The target was an exosome subunit from Thermoproteus.

Target sequence: MRCVAEISVLVHATEDLDKVVESLRQFFGDLPYVIQKLEGHYGNPIYLITALQPDCARLLERLCPAVSKAQQEGEWFVRLDKQKLVRGEVALSNSDDVVRIRIKGGRCGG

Starting nanobody, numbered sequentially along its chain: EVQLVESGGGVVQPGRSLRLSCAASGFTISDGFMHWVRQAPGKGLEWIGNILLKGTTFYNPSLKSLVTISRDDSTNTLYLQMNSLRAEDTAIYYCARTDGGKVVNSTRGLDSWGKGTLVTVSS

Co-folded model of the target and the binder:
């Protein structure tokens, strides 16, 4: 399968890292998540979570109801509202507080 | 000084269960990601699983049905419960900690290690 997705999300010091990871696992499955501990401006921890989904056809089936066809040319992106995803809701967001998904080789439709 | 001391290993018959402990000192166990790793004779390191800051666990898919990782924050102790032990589970079992920036589901980049406890599964 040629559809590949790259998932990334920042988790700020005031957030529950475990809850964000659990939400990713619930939505994307048991991927080999990479968690990097970064240092914020005042020495507070910030975490970057990344994962690769090497066969994203099933993921696309779950995302496609929410995305427009015009977004899907070449390599394209979906931004999910992180806080709503933590509550089990799939919703797009233009904010900074998102789960970012980069999609390569797949598109919705057909 | 960060120290990790595993215990609870020994000789056990196939099909039995065993709980290993990892006593941590020099840091608060819930402030880092804690891992269990094992090494069978003549083999490389095998990641068993981990536990995150507030208790979320990840497991090696091949071991998921056989193991449970837990933690007691009041005693600063990590546990590995192993069930239905098989001869292939014979190994030295290590606990380890990552100090951020490390790969989950990996034996690379683990910062601190215990000296291990030997589990021998023998009929």
């Amino acid at each position: 399968m040629r559809c590949v997705a790259e998932i990334s999300v920042l988790v700020h010091a005031t957030e529950d890292l475990d809850k964000v990871v659990e939400s990713l696992r619930q939505f994307f499955g048991d991927l080999p998540y990479v968690i990097q501990k970064l240092e914020g401006h005042y020495g507070n921890p910030i975490y970057l979570i990344t994962a690769l989904q090497p066969d994203c056809a099933r993921l696309l089936e779950r995302l496609c109801p929410a995305v427009s066809k015009a977004q899907q040319e070449g390599e394209w992106f979906v931004r999910l509202d992180k806080q709503k995803l933590v509550r089990g809701e799939v919703a797009l967001s233009n904010s900074d507080d998102v789960v970012r998904i980069r999609i390569k080789g797949g598109r919705c439709g057909g | 000084e960060v120290q990790l001391v595993e215990s609870g290993g020994g000789v056990v018959q196939p099909g039995r269960s065993l709980r290993l402990s990892c006593a941590a000192s020099g840091f608060t166990i819930s402030d880092g990601f804690m891992h269990w790793v094992r090494q069978a004779p003549g083999k490389g390191l095998e990641w068993i699983g981990n536990i995150l800051l507030k208790g979320t666990t990840f497991y090696n898919p091949s071991l998921k049905s056989l193991v449970t990782i837990s933690r007691d924050d009041s005693t600063n102790t990590l546990y590995l419960q192993m069930n239905s032990l098989r001869a292939e589970d014979t190994a030295i079992y290590y606990c380890a900690r990552t100090d951020g920036g490390k790969v989950v589901n990996s034996t690379r980049g683990l910062d601190s290690w215990g000296k291990g406890t030997l589990v021998t599964v023998s009929s």

Every statement about binding here rests on computed assessments of predicted structures, with nothing measured.

## Round 1: position 99

Mutating the binder's aspartate 99 to tyrosine, in CDR3, was predicted to diminish binding. Asp99 had only grazed target Lys37, and the variant could not be placed reliably. Lost charge attraction or the ring's bulk may have been responsible. The starting design remained the template, the best design so far.

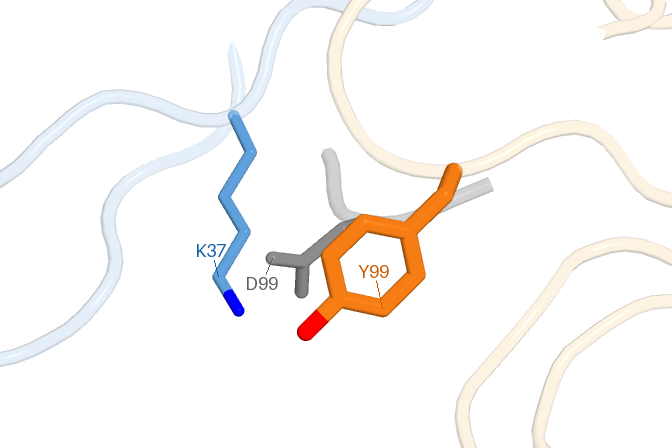
Aspartate 99 to tyrosine, with the old side chain gray, the new one orange and target Lys37 blue. Only one of the repeated predictions is pictured each time, with dashes for its possible hydrogen bonds; some don't hold up in repeat predictions, and the text doesn't count them.

## Round 2: positions 33 and 57

Phenylalanine 33 to tryptophan in CDR1, with threonine 57 to aspartate in CDR2, gave a predicted loss. Phe33 had rested against target Leu17 and Ile35, while the Thr57 backbone hydrogen-bonded to target Arg25. No dependable pose emerged. Tryptophan may have crowded the hydrophobic patch, but either mutation could have contributed.

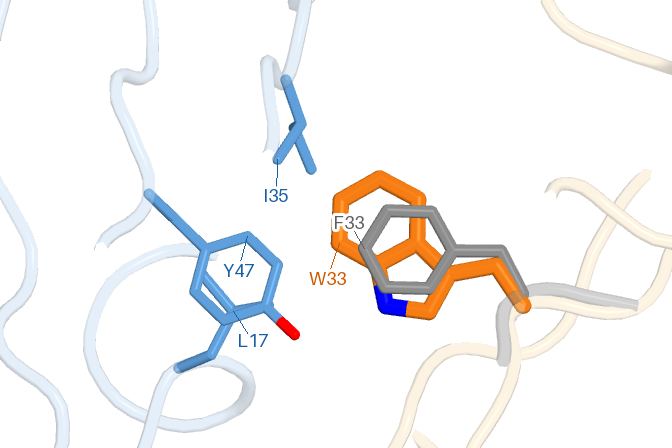
Phenylalanine 33 to tryptophan, overlaid on the template's pose beside target Leu17, Ile35 and Tyr47.

## Round 3: position 54

With lysine 54 to histidine in CDR2, the nanobody was predicted to bind more weakly. Lys54 had lain against target Asp16 and Asp18, its backbone bonding to the latter. Histidine's placement was uncertain, but a shorter, mostly neutral side chain probably suited these acidic neighbours less well.

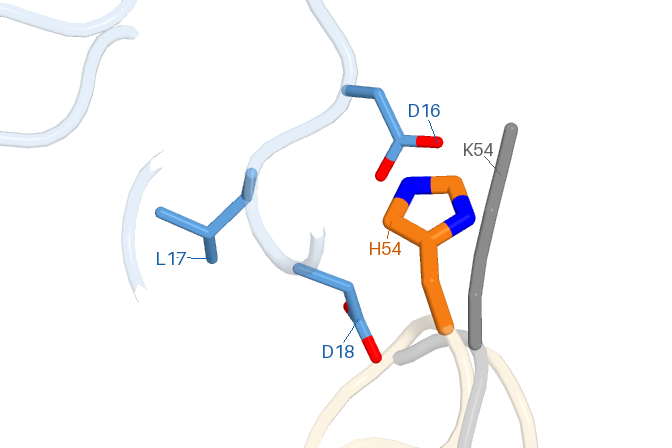
Lysine 54 to histidine, overlaid on the template's pose near target Asp16, Leu17 and Asp18.

## Round 4: positions 33, 54 and 102

Predicted affinity decreased when phenylalanine 33 to valine, lysine 54 to asparagine and lysine 102 to leucine were combined. Valine offered less surface to cover target Leu17 and Ile35, and asparagine lacked a charge to complement the target's aspartates. Lys102, in CDR3, had held no consistent contact. Without a reliable pose, the cause stayed open.

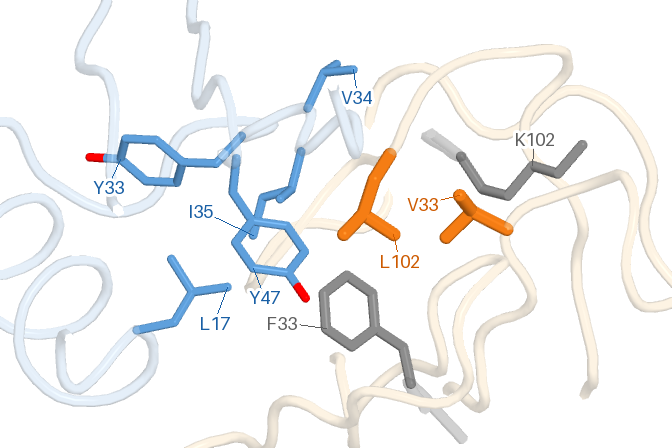
Lysine 102 to leucine and phenylalanine 33 to valine, with target Leu17, Tyr33, Ile35 and Tyr47.

## Round 5: positions 52, 54 and 55

A CDR2 variant carrying leucine 52 to arginine, lysine 54 to serine and glycine 55 to asparagine was predicted to bind worse. Leu52 had touched Val21 on a target helix, and the backbones of binder residues 54 and 55 had bonded to target Asp18. The new arrangement was unresolved. Burying a charge against valine or disturbing the loop could each have been costly.

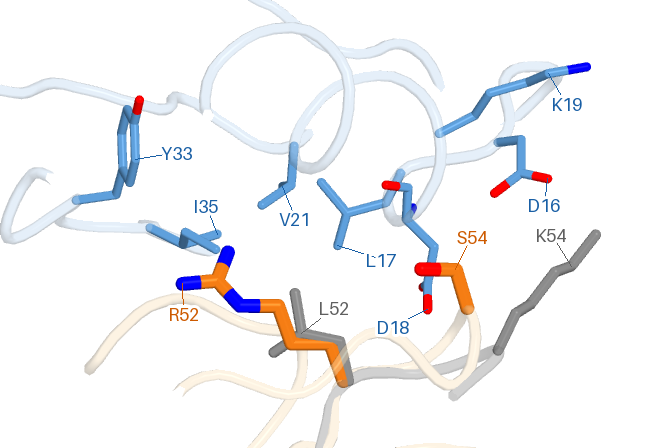
Leucine 52 to arginine and lysine 54 to serine, overlaid on the template's pose near target Asp16, Asp18 and Val21.

## Round 6: positions 52 and 104

Leucine 52 to tyrosine, paired with valine 104 to methionine in CDR3, brought a predicted loss. Val104 had only brushed target Tyr33, whereas Leu52 had fitted against target Val21. That made the rigid, bulky tyrosine a plausible cause, although the pair yielded no trustworthy pose.

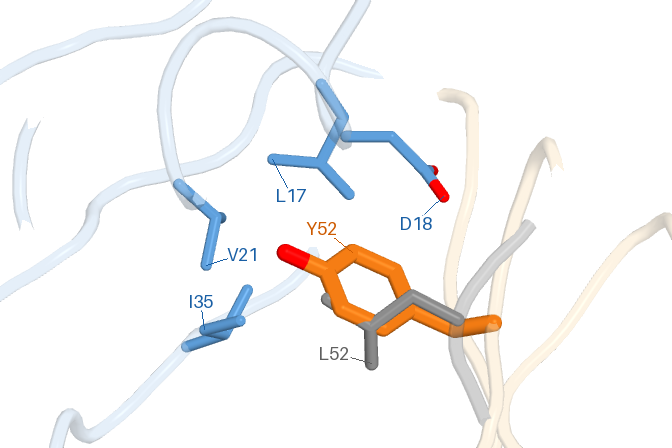
Leucine 52 to tyrosine, overlaid on the template's pose among target Leu17, Asp18, Val21 and Ile35.

## Round 7: position 33

On its own, phenylalanine 33 to tyrosine was predicted to diminish binding. It added just a hydroxyl to the ring that had covered target Leu17 and Ile35, yet the complex became uncertain. Taken with the tryptophan and valine variants, this suggested a site suited to a nonpolar group of phenylalanine's size.

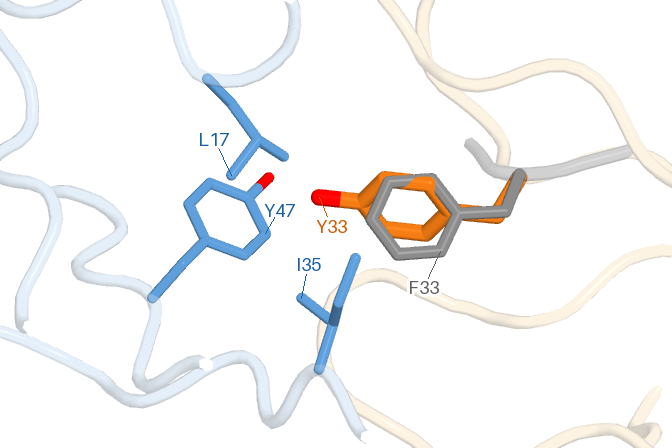
Phenylalanine 33 to tyrosine, overlaid on the template's pose beside target Leu17, Ile35 and Tyr47.

## Round 8: positions 52, 57 and 104

Together, leucine 52 to arginine, threonine 57 to phenylalanine and valine 104 to phenylalanine decreased predicted affinity. No new contacts could be assigned. Arginine again put a charge where leucine had met target Val21, though the added rings might also have upset the backbone bond to target Arg25 or the light touch on target Tyr33.

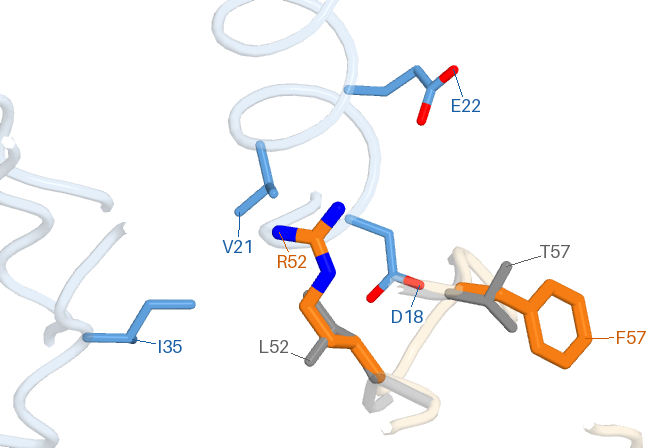
Leucine 52 to arginine and threonine 57 to phenylalanine, overlaid on the template's pose near target Asp18, Val21 and Glu22.

## Round 9: positions 58 and 100

The variant with phenylalanine 58 to valine in CDR2 and glycine 100 to lysine in CDR3 was predicted to bind more weakly. Phe58 had spanned target Val21, Arg25 and Tyr33, while Gly100 had no regular partner. Valine was probably too small for that surface, but the pose was unsettled and losing glycine's flexibility could also have mattered.

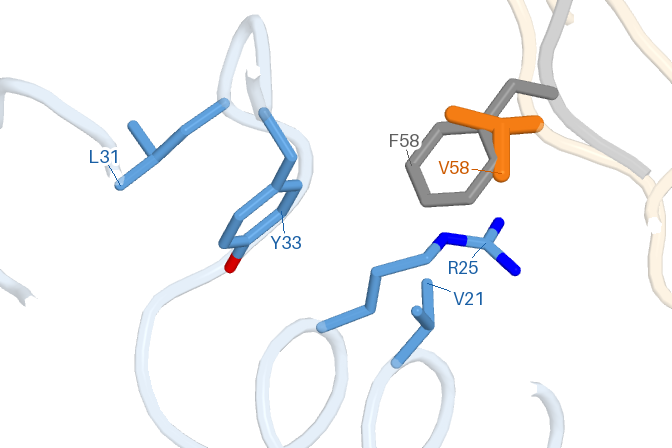
Phenylalanine 58 to valine, with target Val21, Arg25, Leu31 and Tyr33.

## Round 10: positions 98 and 101

Threonine 98 to serine and glycine 101 to alanine, both in CDR3, were predicted to boost binding. Residue 98 had no lasting contact before or after. Gly101 had scarcely reached target Ile35, but Ala101 made a backbone-to-backbone hydrogen bond with this strand residue, and binder Val104 settled against target Pro32. Alanine's narrower range of conformations may have steadied the loop, although neither mutation was tested alone. Both entered the template.

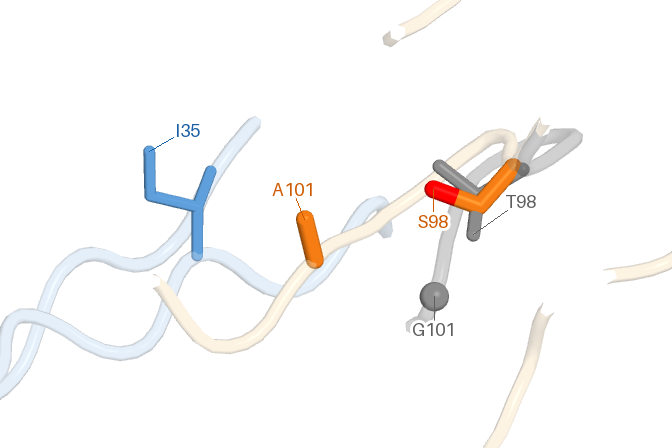
Glycine 101 to alanine and threonine 98 to serine, with target Ile35 and the old binder overlaid on the new pose.

## Round 11: position 55

Glycine 55 to serine, in CDR2, produced a large predicted gain. Ser55 kept the backbone bond to target Asp18, while neighbouring Thr56 gained packing and a hydrogen bond with target Glu22. In CDR3, the backbone bond to target Ile35 passed from Ala101 to Lys102, and Val103 lost its packing and backbone bond with target Tyr33. Since serine added no contact itself, it probably favored a loop shape that fitted the helix better. This variant became the template.

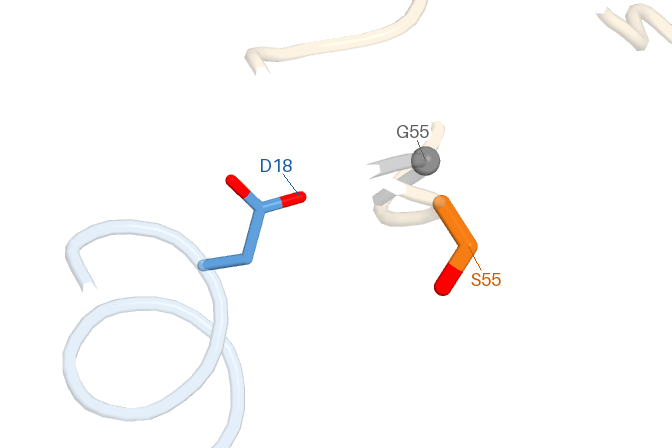
Glycine 55 to serine beside target Asp18.

## Round 12: positions 53, 57 and 58

With leucine 53 to phenylalanine, threonine 57 to lysine and phenylalanine 58 to leucine, all in CDR2, the nanobody was predicted to bind far worse. Leu53 had nestled against target Leu17 and Tyr47, and Phe58 against target Val21, Arg25 and Tyr33. No convincing pose remained. Reshaping both hydrophobic side chains may have spoiled the fit, and lysine may have repelled target Arg25.

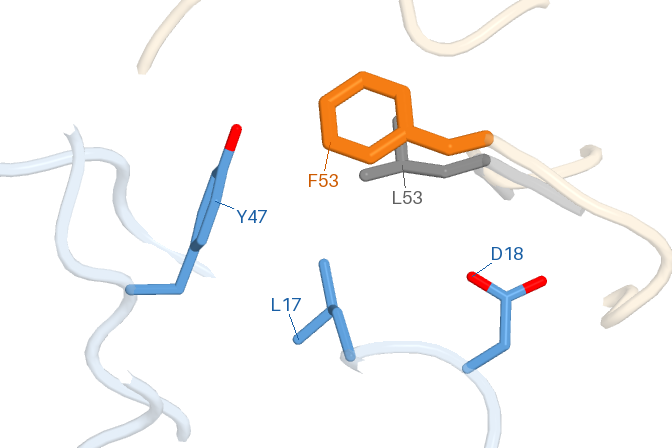
Leucine 53 to phenylalanine, with target Leu17, Asp18 and Tyr47.

## Round 13: position 54

Changing lysine 54 to glutamate sharply decreased predicted affinity. In this template, Lys54 had formed a salt bridge with target Asp16 and lain against target Asp18. Glutamate could not be located with confidence, but repulsion from those aspartates was likely. Every replacement tried here had given up lysine's positive charge, and each variant had fared worse.

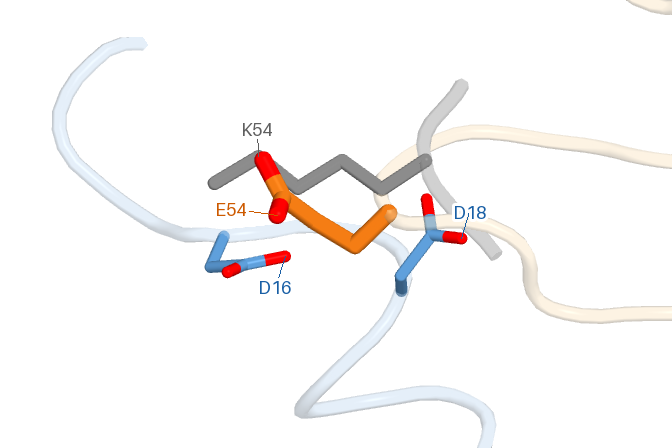
Lysine 54 to glutamate, overlaid on the template's pose beside target Asp16 and Asp18.

## Round 14: positions 55, 56 and 101

Serine 55 to glycine, threonine 56 to serine and alanine 101 to isoleucine gave a large predicted loss. Thr56 had both hydrogen-bonded to and leaned on target Asp18 and Glu22, while Ala101 had touched target Gln36 and Lys37. The variant's contacts were indeterminate. Undoing round 11 probably contributed, and removing threonine's methyl group may have loosened the fit further.

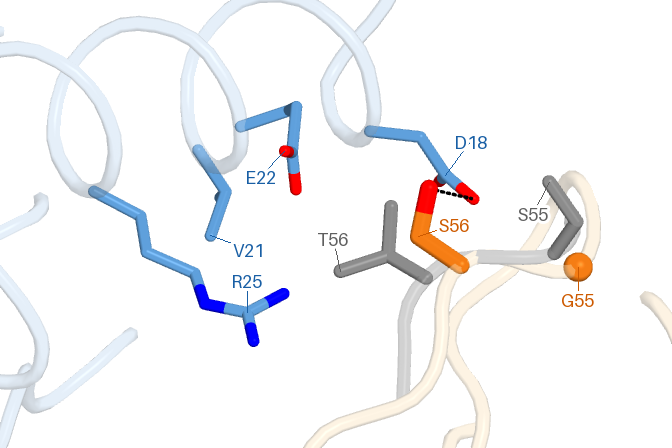
Threonine 56 to serine and serine 55 to glycine, with target Asp18, Val21, Glu22 and Arg25.

## Round 15: position 105

Asparagine 105 to tyrosine, in CDR3, left predicted affinity about the same. Asn105 had skimmed Pro32 in a target loop, and tyrosine made fuller contact with it. Aromatic rings often stack well on proline, but this contact brought no evident benefit, and the template kept asparagine.

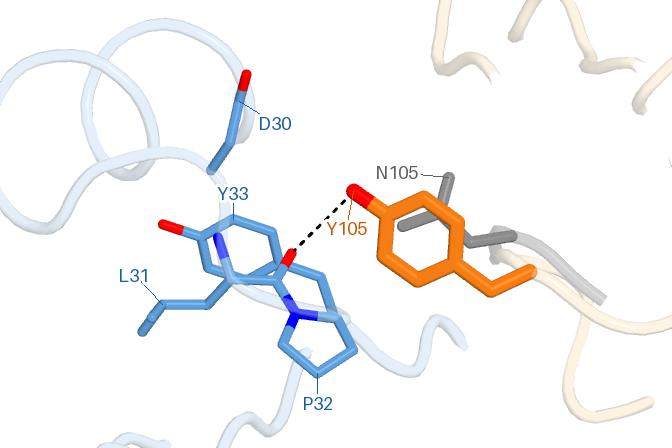
Asparagine 105 to tyrosine, with target Asp30, Leu31, Pro32 and Tyr33.

## Round 16: positions 32, 101 and 105

Combining glycine 32 to tyrosine, alanine 101 to isoleucine and asparagine 105 to tyrosine left predicted binding essentially unchanged. Binder residue 32, in CDR1, made no persistent contact in either form. Residue 101 traded its packing against target Gln36 and Lys37 for the backbone bond to target Ile35 previously held by Lys102. Binder Phe33 reached target Tyr47 and Asp99 reached target Lys37, but Val104 left target Ile35. These shifts may have cancelled out, and the template stood.

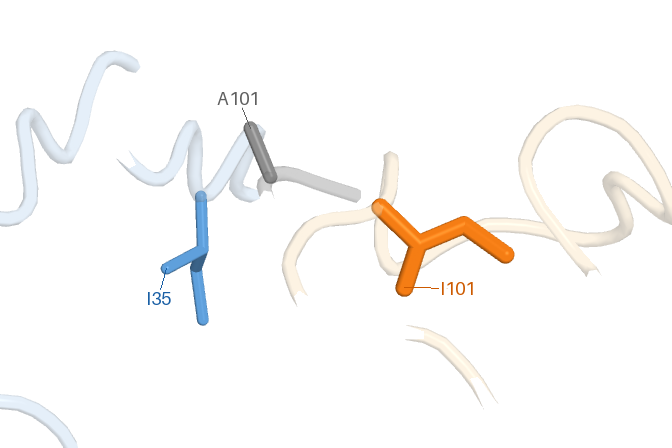
Alanine 101 to isoleucine beside target Ile35, with the old binder overlaid on the new pose.

## Round 17: positions 29, 32 and 101

A variant with isoleucine 29 to phenylalanine, glycine 32 to tyrosine and alanine 101 to isoleucine was predicted to bind more tightly. Neither CDR1 position engaged the target consistently. Ile101 again took over the backbone bond to target Ile35 and now also packed against it, as suits a branched, hydrophobic residue beside a strand. Binder Leu52 also reached Ile35. Val104 gained target Pro32 while losing target Ile35 and its backbone bond to target Tyr33.

A fuller hydrophobic cluster may have helped. Ile101 could not take sole credit, having appeared in rounds 14 and 16 without a gain, and the contacts did not explain any role for Phe29. All three mutations joined the template.

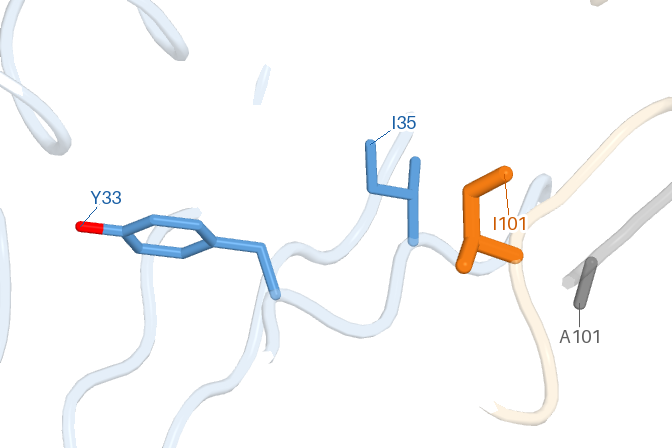
Alanine 101 to isoleucine near target Tyr33 and Ile35, with the old binder overlaid on the new pose.

## Round 18: position 52

Leucine 52 to isoleucine was predicted to diminish binding greatly. Leucine had bridged target Val21 and Ile35, whereas isoleucine met target Leu17 and Asp18, and binder Leu53 lost its backbone bond to Asp18. The isomers have the same size, so branching closer to the backbone probably displaced the loop. As the arginine and tyrosine variants had hinted, this site appeared to need leucine's particular shape.

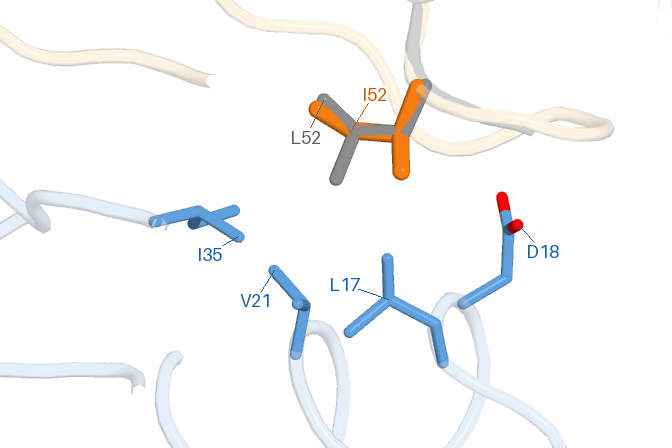
Leucine 52 to isoleucine among target Leu17, Asp18, Val21 and Ile35.

## Round 19: position 53

With leucine 53 to phenylalanine alone, predicted affinity decreased steeply. Leu53 had contacted target Leu17 and Tyr47 and bonded through its backbone to target Asp18. The variant adopted a different pose, with Phe53 against target Val9, Leu10, Val98 and Arg100. The larger ring apparently did not fit the original site, consistent with round 12, and the template kept leucine.

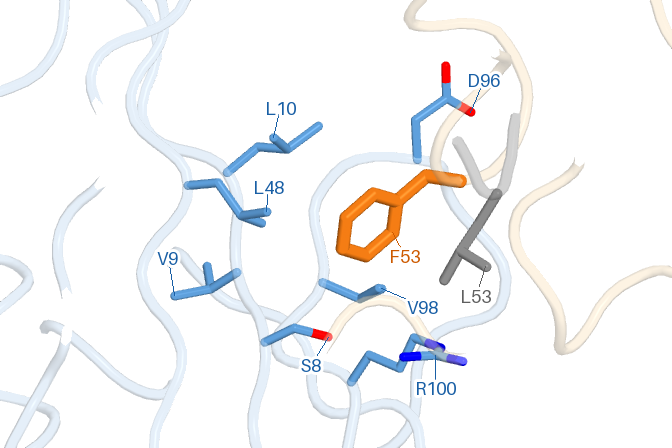
Leucine 53 to phenylalanine near target Val9, Leu10, Val98 and Arg100, with the old binder overlaid on the new pose.

## What the predictions favored

The best design came from round 17 and was predicted to bind far more tightly than the start, from which it differed by Phe29, Tyr32, Ser55, Ser98 and Ile101.

Its sequence: EVQLVESGGGVVQPGRSLRLSCAASGFTFSDYFMHWVRQAPGKGLEWIGNILLKSTTFYNPSLKSLVTISRDDSTNTLYLQMNSLRAEDTAIYYCARSDGIKVVNSTRGLDSWGKGTLVTVSS

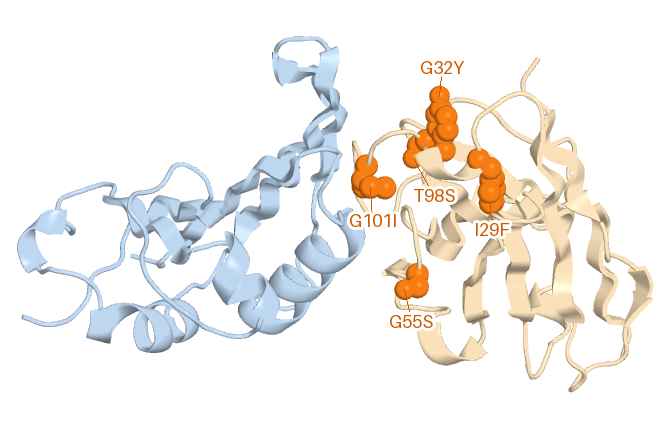
The final complex, with the target pale blue, the binder pale orange and side chains that differ from the start as orange spheres.

The predictions favored a CDR2 closely fitted to the target's helix, with the backbone of binder residues 53 to 56 bonding to target Asp18. Serine outperformed glycine at 55, Thr56 also engaged target Glu22, and position 54 called for a positive charge beside target Asp16.

The hydrophobic surface preferred specific shapes: leucine at binder position 52 against target Val21 and Ile35, leucine at 53 against target Leu17 and Tyr47, and phenylalanine at 33 over target Leu17, Ile35 and Tyr47. Combined mutations gave more tentative support to phenylalanine at 58 and to a nonpolar residue at 101, pairing its backbone with the target's strand at Ile35.

The predictions argued against removing or reversing the charge at 54, adding a hydroxyl at 33, moving the branch point at 52 and placing a ring at 53. Even conservative mutations in this hydrophobic core carried a predicted cost in binding.